This site on an Activator of Hsp90 ATPase homologue 1/2-like C-terminal domain-containing protein from Balneolaceae poses a mixed chemical problem. A binder has to cover exposed aliphatic side chains on β-strands while accommodating the polar and acidic groups around them. All structures and binding effects described here were computational estimates that still require experimental testing.

Target sequence: MSRQIKQTYRIQRSTEDVFDALLTPSQICTWWFAQTAIVIPEKNGLYAITWGEDIDNPDYISIATISELIRPERLVLSDFQYHSKEGDLPFDTDLQLEFSLSKENGGTVITVLQTGFPEDESADGFYNSCVQGWTETMTSFLSVLKEKKL

Starting binder sequence: MFDEKEARKEKRRKVREQVEFIKMVIREFRELGRIKGGIVELDEEGSREVQRLIEEIRRKYERKIRKLRQ

A model of the two together, with the target as the first chain:
Amino acid sequence: MSRQIKQTYRIQRSTEDVFDALLTPSQICTWWFAQTAIVIPEKNGLYAITWGEDIDNPDYISIATISELIRPERLVLSDFQYHSKEGDLPFDTDLQLEFSLSKENGGTVITVLQTGFPEDESADGFYNSCVQGWTETMTSFLSVLKEKKL
Amino acid sequence: MFDEKEARKEKRRKVREQVEFIKMVIREFRELGRIKGGIVELDEEGSREVQRLIEEIRRKYERKIRKLRQ
Repeated sequence: MSRQIKQTYRIQRSTEDVFDALLTPSQICTWWFAQTAIVIPEKNGLYAITWGEDIDNPDYISIATISELIRPERLVLSDFQYHSKEGDLPFDTDLQLEFSLSKENGGTVITVLQTGFPEDESADGFYNSCVQGWTETMTSFLSVLKEKKL
Repeated sequence: MFDEKEARKEKRRKVREQVEFIKMVIREFRELGRIKGGIVELDEEGSREVQRLIEEIRRKYERKIRKLRQ
């Protein structure tokens, strides 16, 4: 049994524009505060993001595979592999990240769903940090998209 | 409890290999001038070129690993 994070946001941008922001490396680097992003935008493509000050020695690396890509409404990332300067997690995870988009009154509803968080207490800190992390990240996402074409 | 320690050890090894591979991709792309402000962007033709380069880098990395095992 596992925990999940599910957050829903509304933005006055087309689903096409919102979906492009999830796959376009320059936009990813902006809204996700990334150092670099490498994206091959197709099923089984690489979705890799690095963070930190030193491009040759990133502080954090997230490497995933695109397991579903249905433009402009669904992006699923799976098979996550993480590097963190803070060390290995003391538990196993099998995280999956889904972005689902739908049209609403000329704008977009986006849902972020991340699954695979263990329920035992050893994972509480990681889970709570990810909940807060997604809140901060999606606030940035909305801000960046609002500024680009409004 | 069967094989949990061994499975976790193998997962860490795979993570290290993938991390080193990504660092190698970033370095190669930077040396080729394909990173503009830390970013690789793809249109359809660019996507195929990047996929080809990534696969070439993967083969280079795999050859290095085979040599170390001899």

The 70-residue minibinder met the target through two helices and their connecting loop. Each step mutated the parent, meaning the best design up to that point.

## Step 1

I26Q+G38W was flagged as probably binding more loosely than the parent. Binder Ile26, in helix 1, had packed on target Ile55, while loop Gly38 grazed target Cys29 and Gln35 to Ala37. No reliable pose emerged, so lost hydrophobic packing and crowding by tryptophan both remained possible causes.

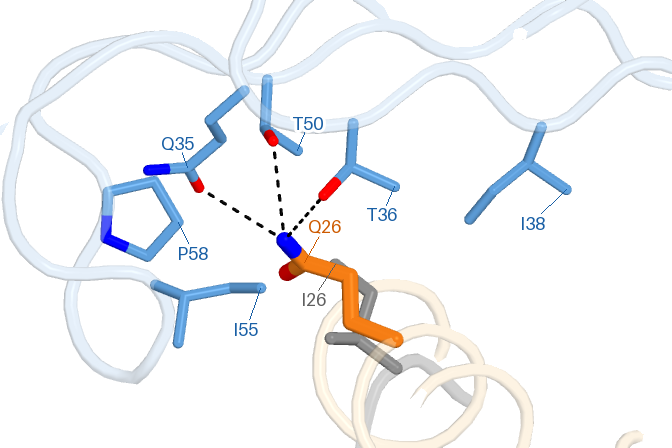
I26Q near target Thr36, Ile38 and Ile55, with the old side chain gray, the new one orange and target residues blue. Dashes in these pictures mark polar contacts in a single prediction; some don't hold up in repeat predictions, and the text doesn't count them.

## Step 2

If K11A+R30F was introduced, binding was predicted to weaken. In helix 1, Lys11 had hydrogen-bonded to the backbone of target Thr93, and Arg30 had formed a salt bridge with target Asp56. Neither replacement side chain could make such bonds, and the variant could not be placed with confidence.

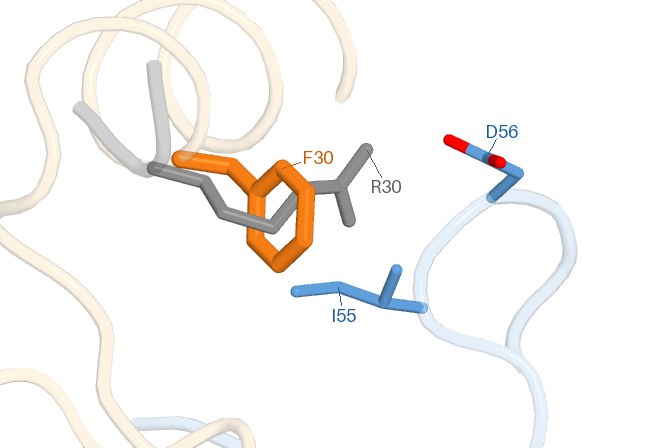
R30F near target Ile55 and Asp56.

## Step 3

With Q18H+L42I in place, modelled binding was about the same as the parent's. In helix 1, His18 kept the packing of Gln18 on target Gln81, hydrogen-bonded to it and reached target Ile63. In the loop, Ile42 only brushed target Ile40, on which Leu42 had packed. These changes may have offset each other, and the parent was retained.

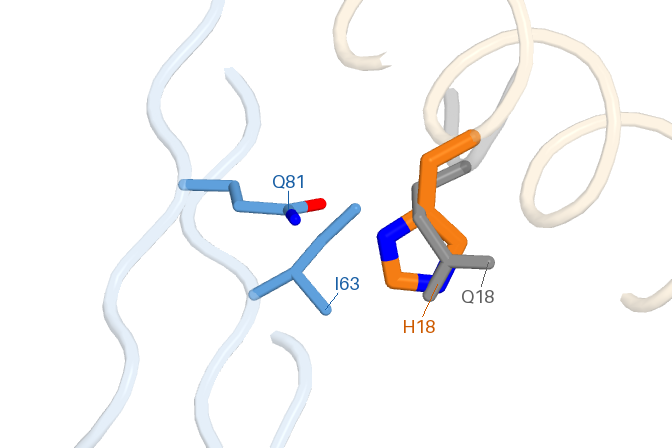
Q18H near target Ile63 and Gln81.

## Step 4

As a result of I22L+Q51F, predicted affinity was lost. Binder Ile22, in helix 1, had rested on target Leu46 and Ile63. Gln51, in helix 2, had packed on target Ile40 and hydrogen-bonded to target Glu42, a bond phenylalanine cannot make. No dependable pose was available to apportion the loss.

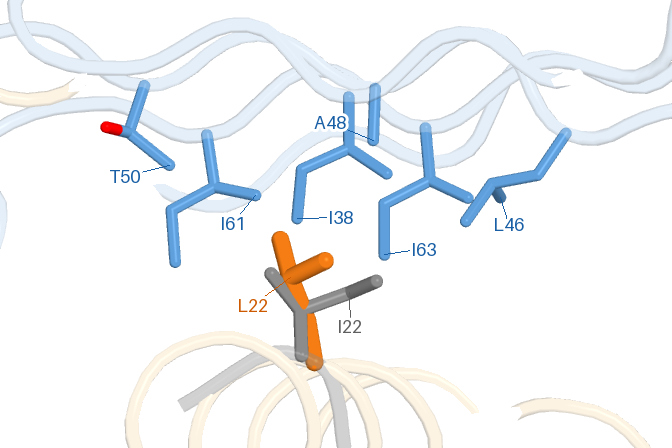
I22L near target Ile38, Leu46 and Ile63.

## Step 5

The I22L+I39L variant was expected to bind less tightly than the parent, and its pose was also unresolved. Loop Ile39 had packed on target Pro25, Ser26 and Cys29. Both mutations preserved hydrophobicity but moved a branch point, suggesting that shape mattered, although I22L was never tested alone.

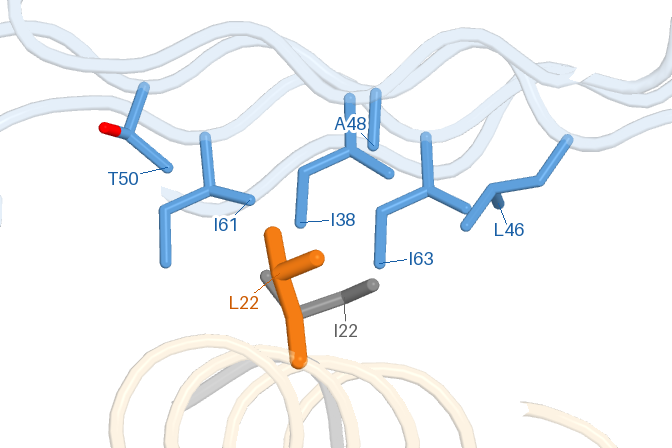
I22L beside target Leu46, Ala48 and Ile63.

## Step 6

E41A+Y61W was flagged as probably binding more tightly, and it became the parent. Loop Glu41 had packed on and hydrogen-bonded to target Ser26, whereas Ala41 merely grazed target Pro25. Neither Tyr61 nor Trp61, in helix 2, contacted the target steadily. Binder Ile22 gained packing on target Ile38, but Gln51 lost its bond to target Glu42. The contacts did not clearly explain the improvement.

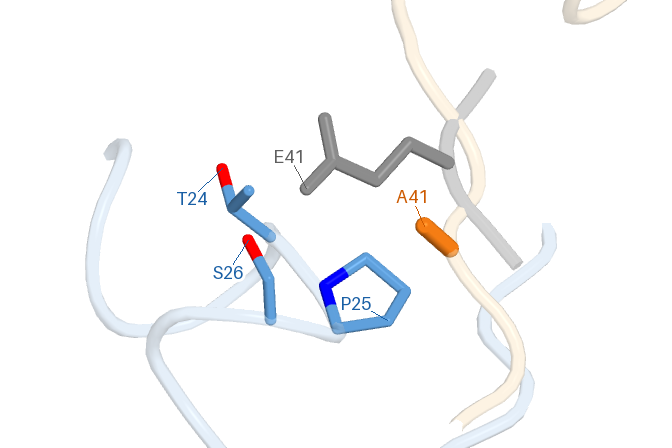
E41A near target Thr24, Pro25 and Ser26.

## Step 7

Introducing V15Y+V40E was predicted to weaken binding. In helix 1, Val15 had packed on target Gln81; Tyr15 also reached target Tyr82 and His83 and hydrogen-bonded to their backbone. Loop Val40 had made only glancing contact, whereas Glu40 packed on target Ser26 and bonded to its backbone. The added contacts left the decline unexplained.

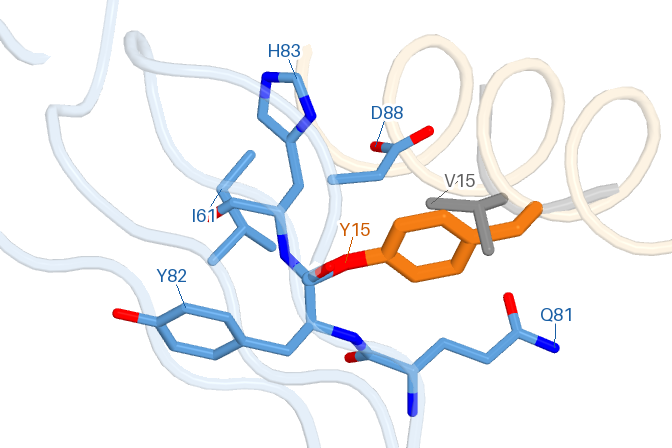
V15Y near target Gln81, Tyr82 and His83.

## Step 8

With K14R+I65L in place, computed binding was essentially unchanged, and the parent was kept. Position 14, in helix 1, skimmed target Gln81 as either basic residue, and position 65, in helix 2, never made stable contact. Both were conservative changes at peripheral positions.

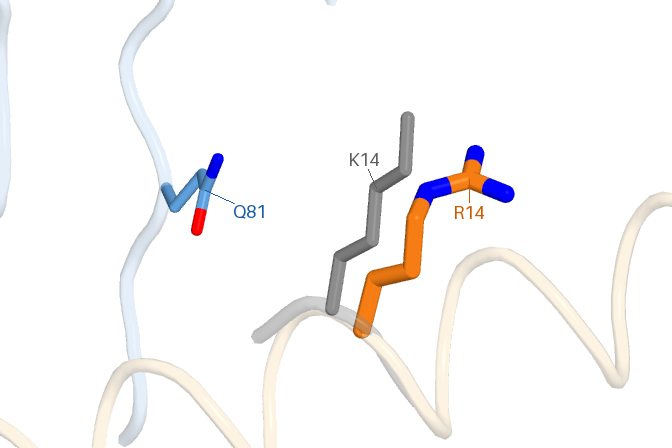
K14R near target Gln81.

## Step 9

G38Y+V40Y resulted in a predicted loss of affinity. In the loop, Tyr38 gave up the faint contacts of Gly38 with target Gln35 and Thr36, and Tyr40, like valine, only grazed the surface. Binder Arg16 gained a salt bridge with target Asp88, but Ile22 left target Ile38. The rings apparently added bulk without finding useful packing.

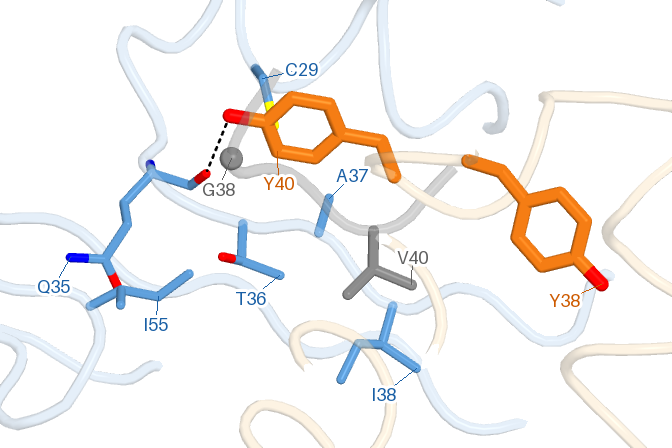
V40Y and G38Y near target Cys29, Gln35 and Thr36.

## Step 10

The K14R+Q51D variant was expected to bind far less tightly, and it gave no trustworthy pose. K14R had been tolerated in step 8, making Q51D the likelier cause. Gln51 had packed on target Ile40; the shorter aspartate would cover it poorly and bring negative charge near target Glu42.

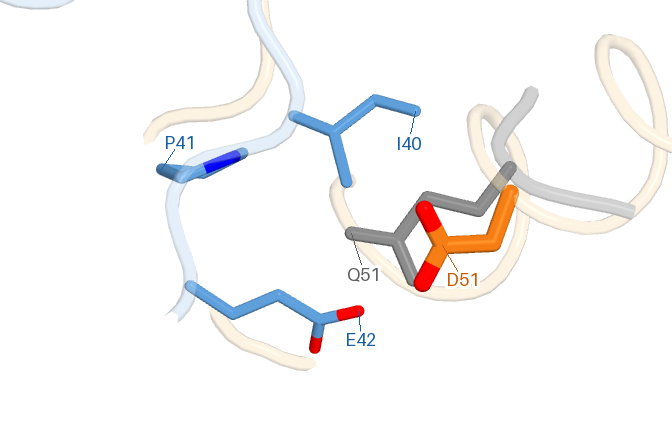
Q51D near target Ile40, Pro41 and Glu42.

## Step 11

R30K+V40G was flagged as probably binding far more tightly, and it became the parent. Lys30 preserved the salt bridge with target Asp56, and Gly40, like valine, touched the target only lightly. However, the pose shifted, and new backbone-to-backbone hydrogen bonds joined binder Gly37 to target Ser26 and binder Ile39 to target Val39. Binder Gln18 also gained packing on target Gln81, while Ile22 left target Ala48. Glycine plausibly let the loop settle against the target strand, although its effect was not isolated.

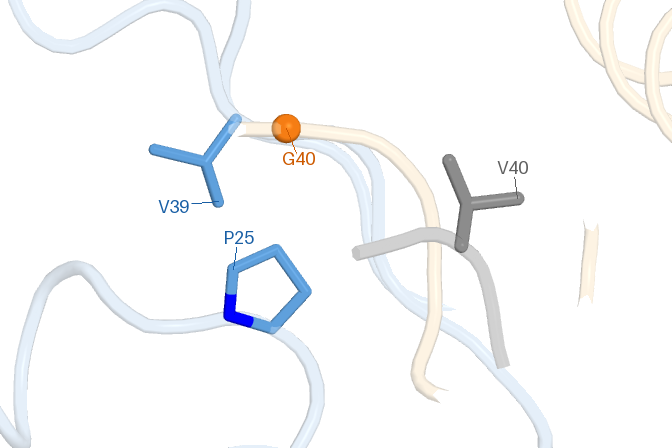
V40G near target Pro25 and Val39, with the old binder laid onto the new pose.

## Step 12

If F29L+G40I was introduced, binding was predicted to weaken sharply. Position 29, in helix 1, had no persistent target contact either way. Ile40 packed on target Thr36 and Ile38, but the backbone bonds from binder Gly37 to target Ser26 and binder Ile39 to target Ala37 disappeared. The new packing seemed a poor exchange for them.

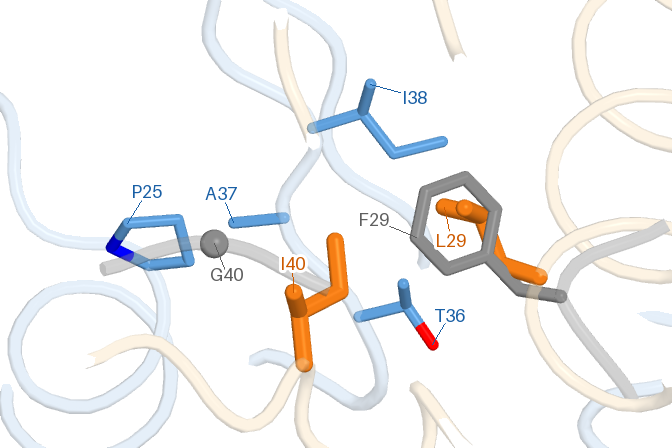
G40I and F29L with target Pro25, Thr36 and Ile38, the old binder laid onto the new pose.

## Step 13

With V15T+G40I in place, modelled binding was much weaker than the parent's. Thr15 packed on target Gln81 as valine had. Ile40 lay against target Thr36, the pose moved, and the same backbone bonds broke, while binder Ile39 also left target Ile38. The recurrence implicated the β-branched side chain at position 40.

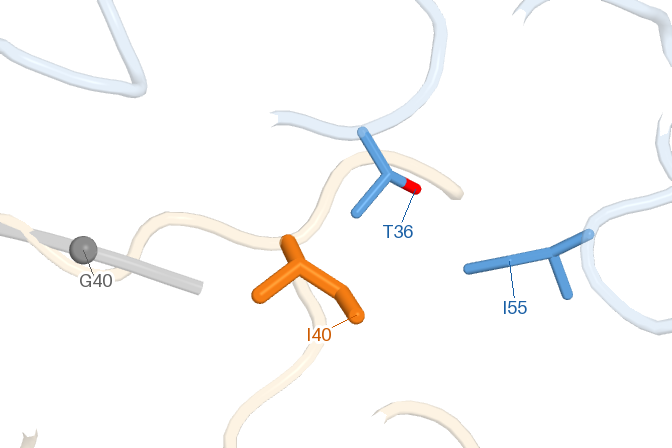
G40I near target Thr36 and Ile55, with the old binder laid onto the new pose.

## Step 14

As a result of I35S+L42N, computed affinity fell. Loop Ile35 had packed on target Ile55, and Leu42 on target Asp20, Leu23 and Pro41. Ser35 and Asn42 only brushed target Thr36 and Thr24, respectively. Smaller polar residues probably left the former packing surfaces uncovered.

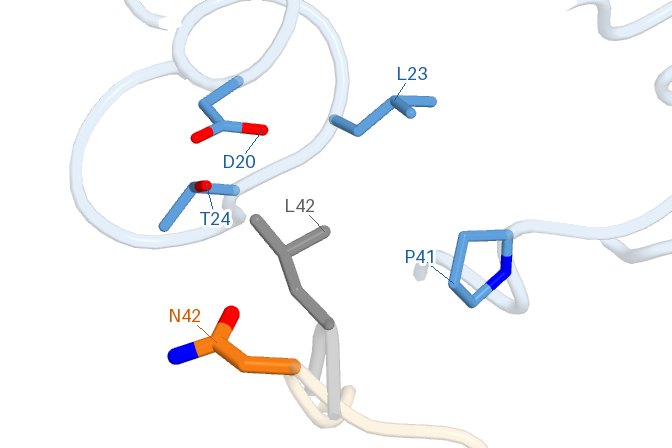
L42N near target Asp20, Leu23, Thr24 and Pro41.

## Step 15

The Q18Y+R27N variant was expected to bind much less tightly. In helix 1, Tyr18 added target Ile63 to its contact with Gln81, and Asn27 lost the slight contact of Arg27 with target Asp56. Farther away, binder Ile39 lost its backbone bond to target Val39, and Leu42 left target Asp20 and Leu23. The helix changes may thus have unseated the loop.

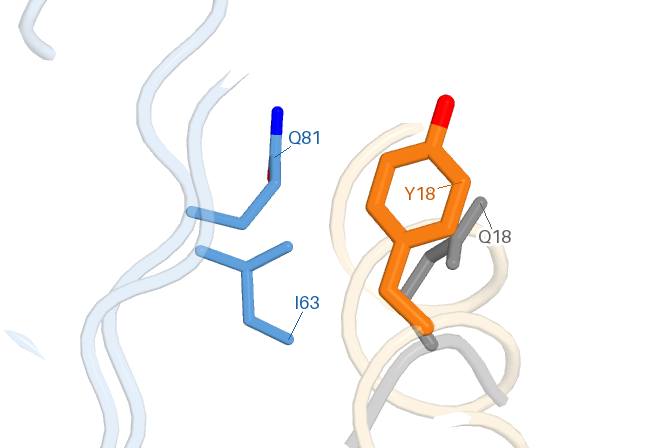
Q18Y near target Ile63 and Gln81.

## Step 16

R8K+I35L was flagged as probably indistinguishable from the parent in binding, and it was not carried forward. Arg8, in helix 1, had by now only a marginal contact with target Asp92, which Lys8 dropped. Leu35 packed on target Ile55 as isoleucine had, suggesting that either isomer served.

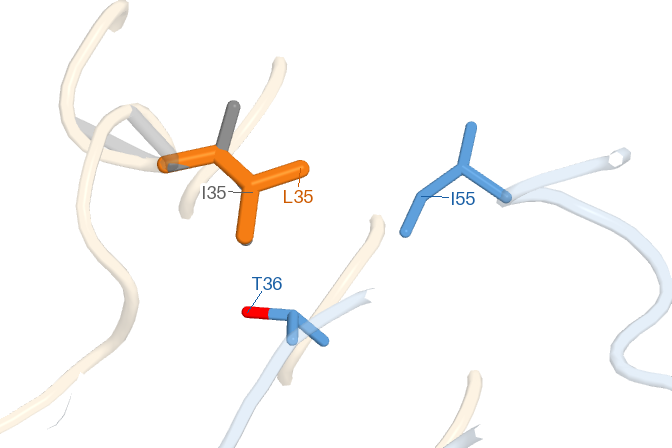
I35L near target Thr36 and Ile55.

## Step 17

Introducing I22V+K23R was predicted to weaken binding. Val22 kept target Ile63 and reached Ala48, but gave up Ile38 and Leu46. Its neighbor Arg23 hydrogen-bonded to target Asn57 and packed on Ile61, where lysine had made little contact. These gains may not have compensated for a smaller side chain on the hydrophobic patch.

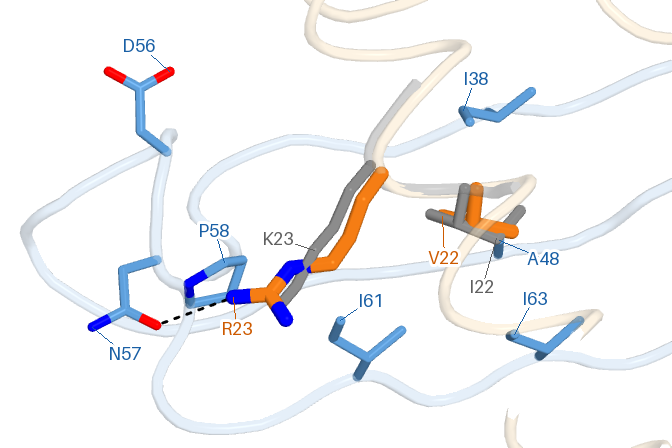
I22V and K23R near target Ile38, Ala48, Asn57, Ile61 and Ile63.

## Step 18

With I35T+I54T in place, modelled binding was weaker. Thr35 lost target Ile55 and only skimmed target Thr36, as serine had. In helix 2, Thr54 still packed on target Ile40, but binder Val50 no longer did. Both threonines probably offered too little nonpolar surface.

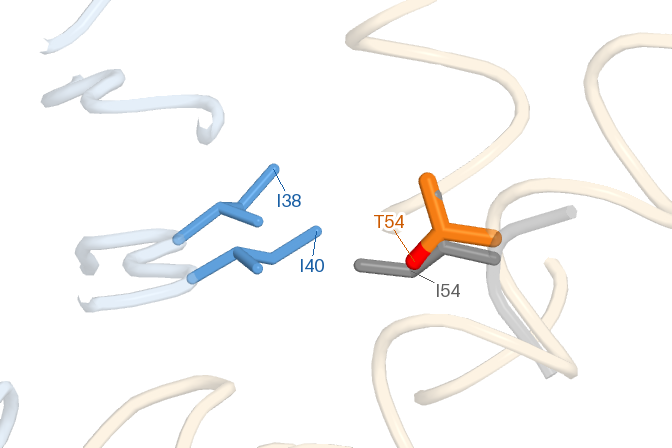
I54T near target Ile38 and Ile40.

## Step 19

V15A+I26A resulted in a large predicted loss of affinity. Ala15 scarcely reached target Gln81, and Ala26 kept target Ile55 but lost Thr36. Although binder Gln18 and Ile22 gained contacts, the Lys30 salt bridge vanished, and Ile39 lost its backbone bond to target Ala37 and its packing on Ile38. The truncations probably disturbed the seating of both helix and loop.

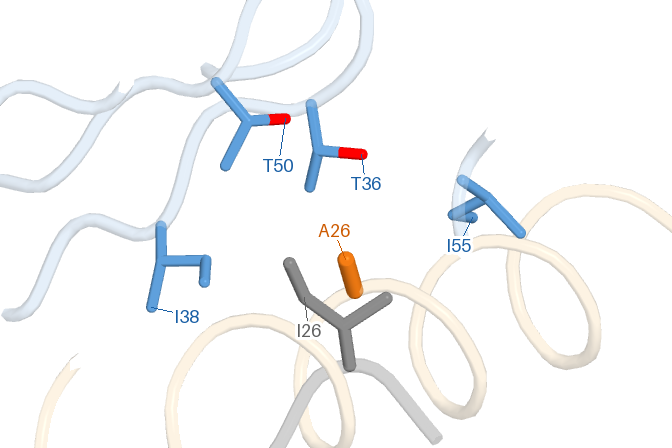
I26A near target Thr36, Ile38 and Ile55.

## Final design and site preferences

The best design was that of step 11, carrying R30K+V40G+E41A+Y61W. It had a confidently modelled interface and was predicted to bind far better than the starting design.

Final binder sequence: MFDEKEARKEKRRKVREQVEFIKMVIREFKELGRIKGGIGALDEEGSREVQRLIEEIRRKWERKIRKLRQ

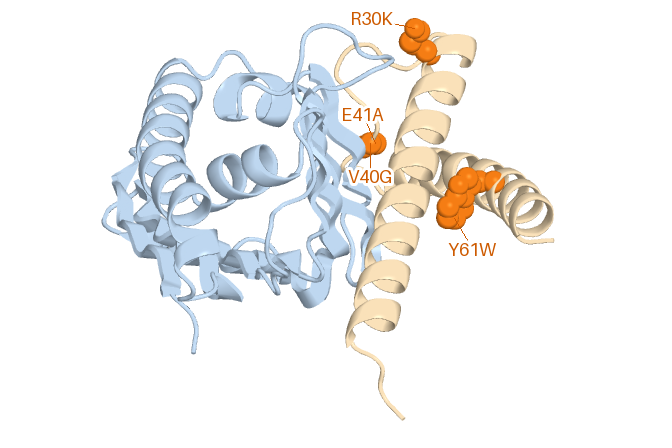
The final complex, with the target pale blue, the binder pale orange and side chains that differ from the start as orange spheres.

Because mutations came in pairs, single-position preferences remained inferences. The predictions favored aliphatic coverage: isoleucine at binder position 22 against target Ile38, Leu46 and Ile63, Ile26 and an isoleucine or leucine at 35 against target Ile55, and Leu42 against target Leu23 and Pro41. Binder Val50, Gln51 and Ile54 covered target Ile40, and Val15 and Gln18 met target Gln81. Lysines at binder positions 11 and 30 complemented target Asp92 and Asp56, while Gln51 hydrogen-bonded to target Glu42.

In the loop, the predictions favored glycine at binder position 40, with the backbones of Gly37 and Ile39 bonded to target Ser26, Ala37 and Val39. They disfavored bulk at binder positions 38 and 40, tyrosine at 15 or 18, aspartate at 51, and smaller or polar replacements for the aliphatic anchors.